Shaping a minibinder against dihydrofolate reductase

A proline sits between a phenylalanine and a serine in a loop of dihydrofolate reductase from an unclassified Sphingomonas, offering its nonpolar ring to a binding partner. Our starting design, a 94-residue helical minibinder, rests aromatic side chains against it.

The target: MISLHLARADNGVIGAGGTIPWHIPGEQRRFKAMTMGRPMIMGRKTFESFPSPLPGRRHIVLTRDPLWQATGAEVVHDVTQARARAGDDAAVIGGVDIFALLIDQATLIELTEVHLSPAGDAVVPPFTGWREMARTDFPPEGAVPGYSYVTLARP

The starting binder: RREEKRRKYERMRELFEEFFELYEELARRNLLPKLAENSDDDDFFINYDDVEIFYFDMMDNFEKGKEVPEESVEAFFEYAEEKIERMREILRQQ

The two are predicted to dock like this:
Amino acid sequence: MISLHLARADNGVIGAGGTIPWHIPGEQRRFKAMTMGRPMIMGRKTFESFPSPLPGRRHIVLTRDPLWQATGAEVVHDVTQARARAGDDAAVIGGVDIFALLIDQATLIELTEVHLSPAGDAVVPPFTGWREMARTDFPPEGAVPGYSYVTLARP
Amino acid sequence: RREEKRRKYERMRELFEEFFELYEELARRNLLPKLAENSDDDDFFINYDDVEIFYFDMMDNFEKGKEVPEESVEAFFEYAEEKIERMREILRQQ
């Protein structure tokens, strides 16, 4: 199973200037639970944003730079290589270009809808044609915006 | 050995708390874009969510008594100290 894992604002923003313009409590616990023991497919910027590779998970890094290498990264250069290294089970964790390259390979999207419309330069288009399997809504509370956990599957 | 692990746990928590407080302060002042300003590295940035994911992962292992690789702890110390100093410098320039 190839799954995409991302938080996305109502206007499509997933990032602004290399940062995330919101904070959702418990997102880190959810991320760990969904990725532990699975290969992760990511771009170079996502890999480099971790202080060190995450324990217990393989890091498959998809980049066009044929010379790029890093300790803890299994480097690949196209979707075919990414699938060969990952096998049948992988979590796609971003960024924008990686989601775009891998969405046709995916059968599931674990989406956090963030009910804001912030300014931002990293944008993911809506997931047209996907079927909503599950949704849990959380209302805004204090400084925390409203958000929803949504599972999308192929029709 | 137990005392050394406790000191590392406490240091990680102290660094992350300071990192988070500074990051939030920059966000409140609309100063986050300055993190890349005057950098020789065009890709310099802080993705707070990815740092928080890493921190939580490490702390969860500490709390459950699971092994936390020493090199991962040291990498976090270096990363956090560097980013904290950068954020402090931005605030001092205001």

Every structure and binding effect here is computed, and none is measured. Each mutant is compared with the parent sequence, the best design so far. Mutations are always in the binder, and target residues are marked as such.

Which way does affinity move with Y23->F + D50->N? Result: upward in the prediction, and this becomes the parent sequence. Without its hydroxyl, F23 in helix 1 settles against target T19. N50 in helix 3 keeps the aspartate's hydrogen bond to target S49 and its contact with target F50. Shedding charge beside that ring may help, though either mutation could be responsible.

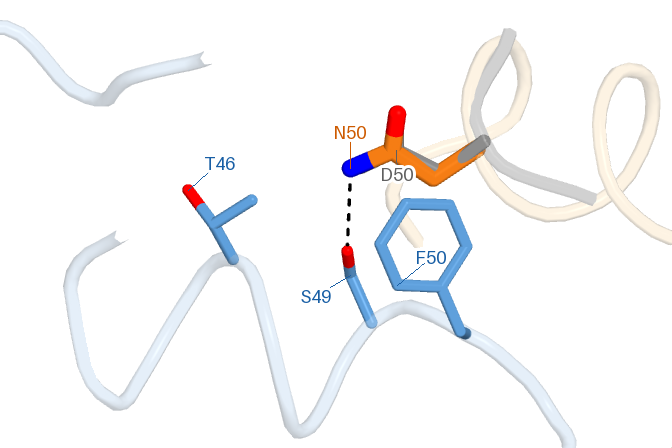
D50->N near target T46, S49 and F50, with the old side chain gray, the new one orange and the target's residues blue. Only one of the repeated predictions is pictured each time, with dashes for its possible hydrogen bonds; the text counts only contacts that most of the models share.

Where does F54->I + D60->N stand against the parent sequence? Result: far behind in predicted binding, with no reliable placement on the target. In the parent, helix 3 lays F54 across target P51, S52 and L54, while D60 forms a salt bridge with target K32. Losing the flat ring, the charge or both could explain the drop.

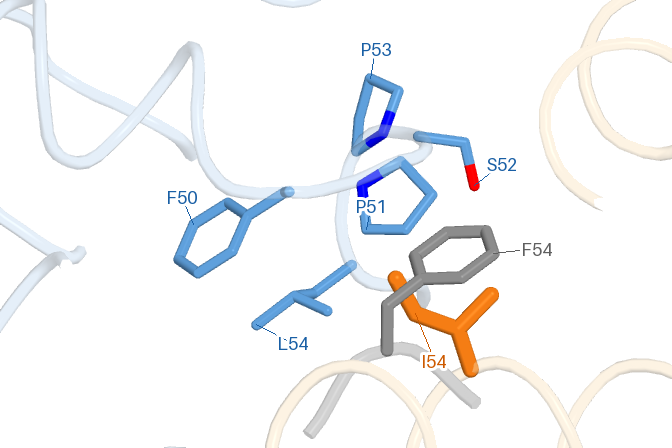
F54->I near the target loop from F50 to L54.

Should A75->K + F76->Y be a priority to make? Result: no, predicted binding falls. In helix 4, K75 reaches target S52, which alanine only grazed, and Y76 still touches target P51. Polar groups may be unwelcome beside the proline, but the contacts show no clear cause.

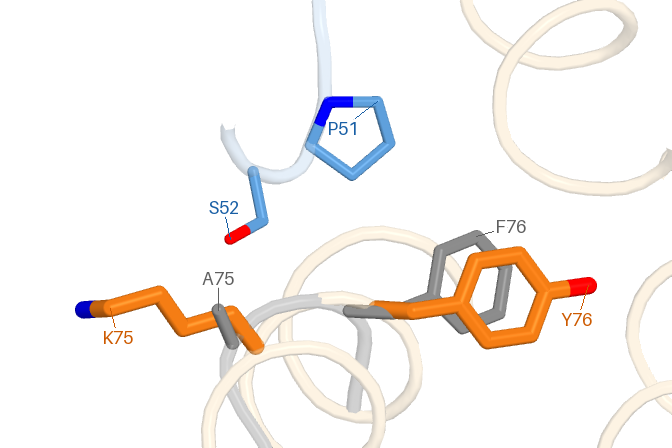
A75->K + F76->Y beside target P51 and S52.

Does D42->P + Y79->F raise binding? Result: it does in the model, and both mutations are kept. Loop residue 42 gives up a salt bridge with target K45, and the binder shifts. F79 in helix 4 now covers target S49 and F50 as well as P51, while F76 slips off that proline. Better nonpolar packing or a stiffer loop may account for the gain.

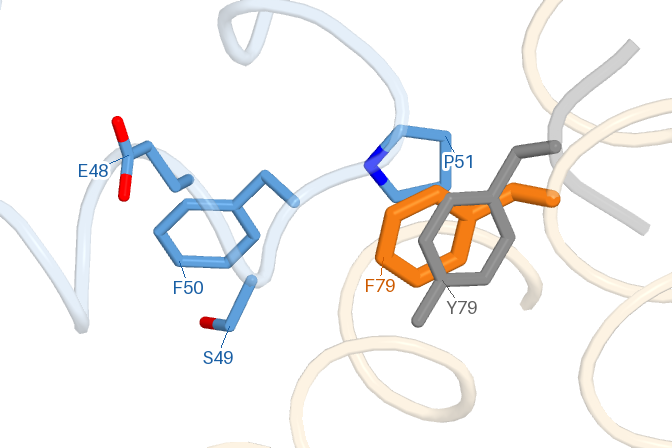
Y79->F beside target E48, S49, F50 and P51.

Does binding survive I53->V + A75->L intact? Result: yes, it is predicted to be about the same, so the parent sequence stays. The smaller V53 in helix 3 still meets target F31 and F50, and L75 touches target P51 as alanine did. Both swaps preserve nonpolar character, which probably explains the tolerance.

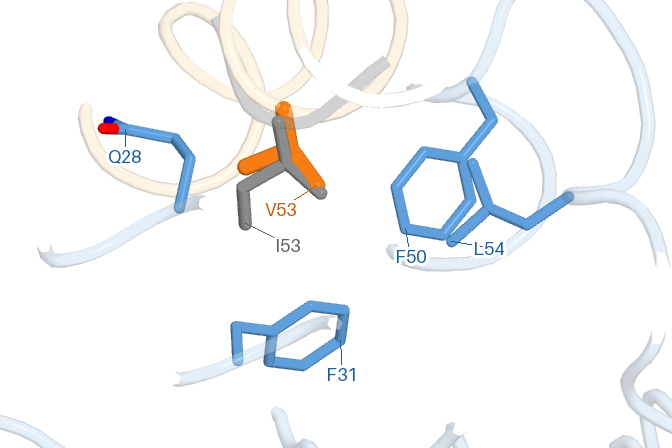
I53->V among target Q28, F31, F50 and L54.

How does I46->L + N50->L alter the interaction? Result: it is greatly diminished in the prediction. Loop residue 46 leaves target I14 and G15 and only brushes G18. L50 still sits against target S49 and F50 but cannot hydrogen bond to the serine, and neighboring N47 loses its bond to target T46. This spot seems to need a polar partner, although the change at 46 may share the blame.

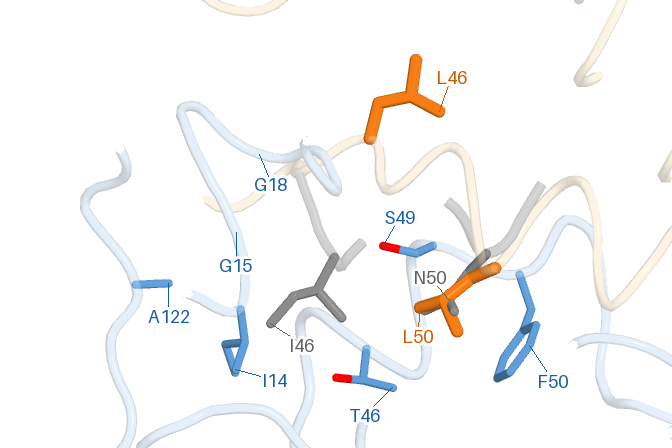
I46->L + N50->L with target I14, G15, G18, T46, S49 and F50.

In which direction does A27->L + D57->E take affinity? Result: computed affinity goes up, making this the parent sequence. L27 in helix 1 reaches target W22, where alanine merely skimmed P21. The longer E57 in helix 3 keeps the salt bridge to target R57 but loses the one to K32. The binder shifts again, with E24 hydrogen bonding to target H23 and L32 and L35 meeting target T19. The benefit may come from this broader fit.

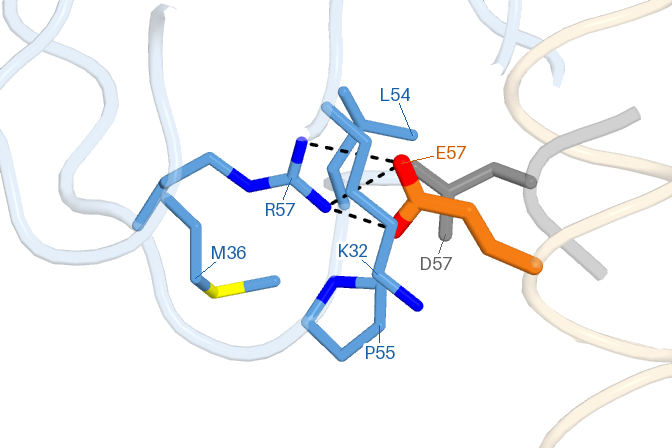
D57->E near target K32, M36, L54, P55 and R57.

Is L32->V + D49->R ahead of the parent sequence or behind it? Result: behind in predicted binding. R49 in helix 3 gains a salt bridge with target E27 and touches I20. However, the shorter V32 in helix 2 loses target P21, and F45 comes off target I20. The new charge pair apparently fails to repay the lost packing.

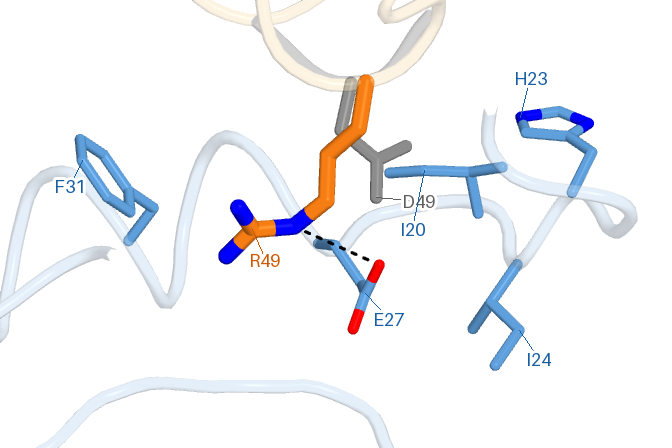
D49->R near target I20, H23, I24, E27 and F31.

Is D43->K + I46->V worth prioritizing? Result: no, modelled binding drops. V46 preserves the loop's backbone hydrogen bonds to target G18 and T19, but K43 brings a positive charge close to target R44. Repulsion is a plausible cause, and helix 2 also loses contacts with target G17 and T19.

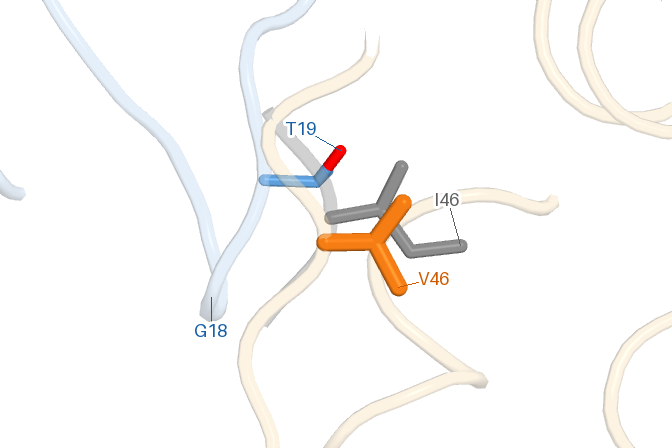
I46->V beside target G18 and T19.

Is binding raised by I53->E + F76->W? Result: no, it is predicted to fall sharply, and no dependable complex emerges. The parent's I53 nestles against target Q28, F31 and L54, a largely greasy pocket where burying a carboxylate would be costly. Tryptophan may also be too bulky for the place F76 has regained against target P51.

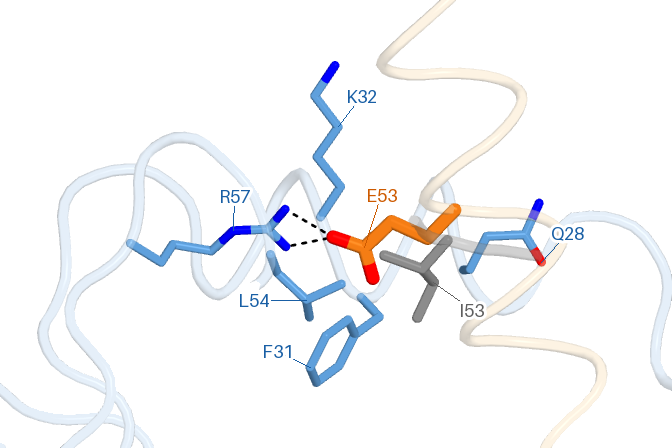
I53->E among target Q28, F31, K32, L54 and R57.

Does binding come through E57->D + M58->Q intact? Result: no, it weakens greatly in the model. D57 forms salt bridges with both target K32 and R57, yet polar Q58 hardly reaches target P55, which methionine lay against. Lost nonpolar contact probably matters, and the return to aspartate may also undo part of the earlier gain.

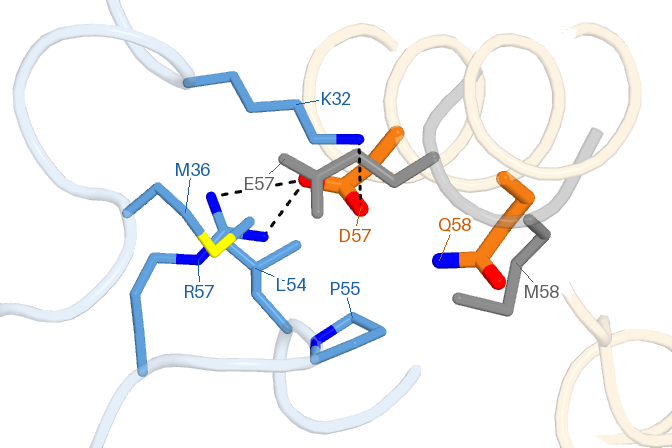
E57->D + M58->Q near target K32, M36, L54, P55 and R57.

What does A36->F + N50->D do to the interaction? Result: the predicted interaction is much diminished, and the binder's position becomes uncertain. A36 in helix 2 sits against target G17, backbone bonded to backbone, likely leaving little room for a ring. D50 restores the charge beside target F50. The starting design docked with that aspartate, so crowding at 36 is a strong suspect.

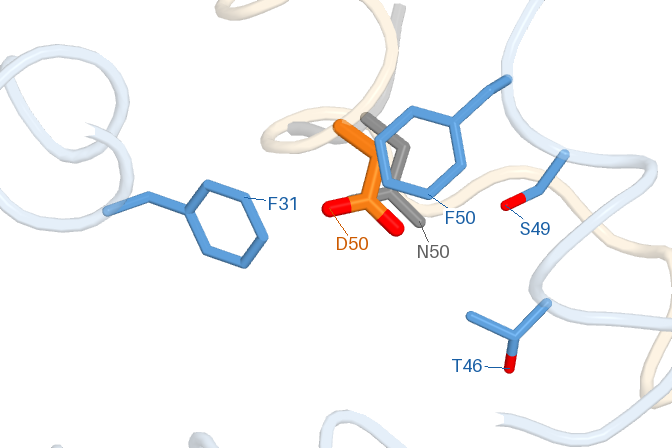
N50->D near target F31, T46, S49 and F50, with the mutant laid onto the parent's pose.

Where does affinity go with V51->T + F54->L? Result: steeply downward in the prediction, without a trustworthy binding mode. V51 in helix 3 has only glancing contact with target S49 and P51, whereas F54 spreads over target P51, S52 and L54. Both mutants with an aliphatic residue at 54 fare badly, suggesting that the ring matters, though neither changes it alone.

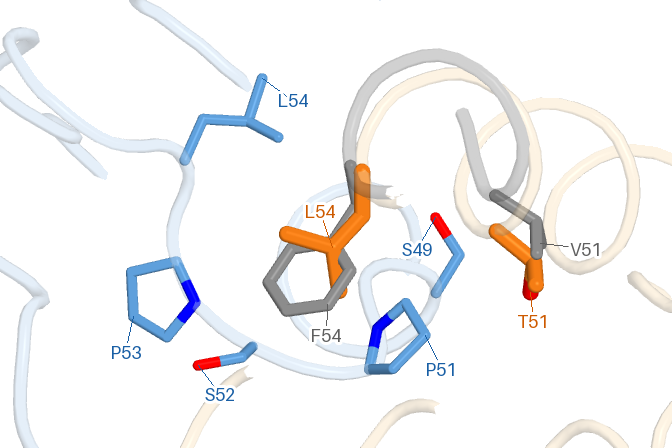
V51->T + F54->L near target S49, P51, S52, P53 and L54.

How does F23->R + F44->L compare with the parent sequence? Result: its predicted binding trails far behind. R23 replaces light contacts along target T19 to H23 with hydrogen bonds to T19 and the I20 backbone, while loop residue 44 loses its faint touch on target G18. E24 lets go of target H23, and L35 and F45 leave target T19. The new bonds may come at the expense of the surrounding fit.

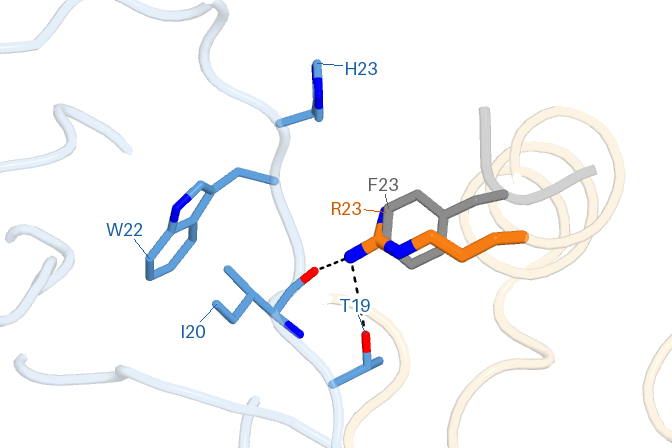
F23->R beside target T19, I20, W22 and H23.

Should F45->A + F76->M go high on the list to make? Result: no, computed binding falls a long way. Loop residue F45 spans target G18, T19, I20, K45 and S49, while alanine reaches only G18. M76 scarcely touches target P51. Removing both rings likely leaves too much surface uncovered.

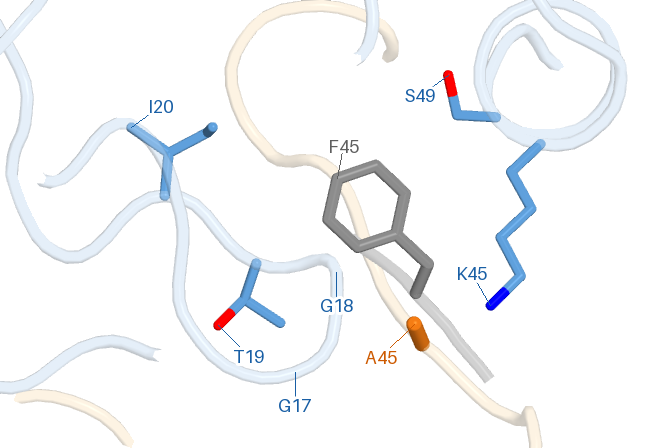
F45->A among target G17, G18, T19, I20, K45 and S49.

Does E52->L + E57->A strengthen binding? Result: it doesn't; predicted binding is far lower, with no convincing docked structure. E52 in helix 3 rests against target Q28, a polar neighbor that may suit leucine poorly. Alanine at 57 cannot form the salt bridge to target R57 that both aspartate and glutamate provide.

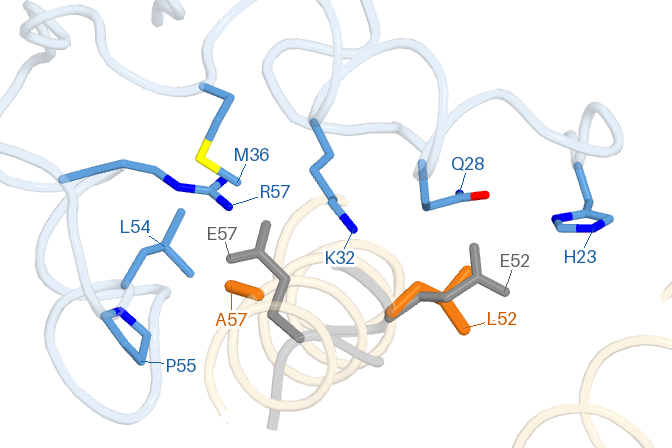
E52->L + E57->A near target H23, Q28, K32, M36, L54, P55 and R57.

The best design overall carries Y23->F, A27->L, D42->P, D50->N, D57->E and Y79->F. It is predicted to bind far better than the start, with a confidently modelled interface.

The final binder: RREEKRRKYERMRELFEEFFELFEELLRRNLLPKLAENSDDPDFFINYDNVEIFYFEMMDNFEKGKEVPEESVEAFFEFAEEKIERMREILRQQ

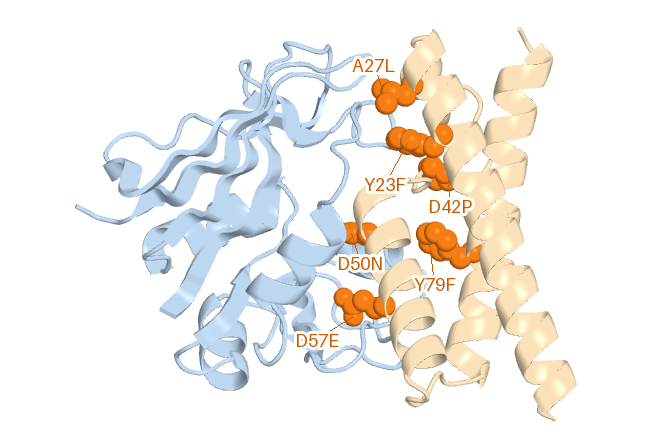
The whole final complex, with the target pale blue, the binder pale orange and side chains that differ from the start as orange spheres.

So what does this target want? Because mutations come in pairs, the preferences at single positions are inferences. The predictions favor phenylalanines at binder positions 54, 76 and 79 around target P51, and another at 45 bridging target I20 and S49. They favor nonpolar residues at 53 against target F31 and at 58 against target P55, with leucines at 27 and 32 by target W22 and P21.

Among polar contacts, they favor neutral asparagine at 50 for target S49, and acids at 57 and 60 for target R57 and K32. Binder A36 and I46 hold target G17 to T19 through backbone hydrogen bonds, and the modelled fit argues for keeping 36 small. The predictions discourage charge at 53, positive residues at 23 and 43, and trading close packing for an extra salt bridge or hydrogen bond.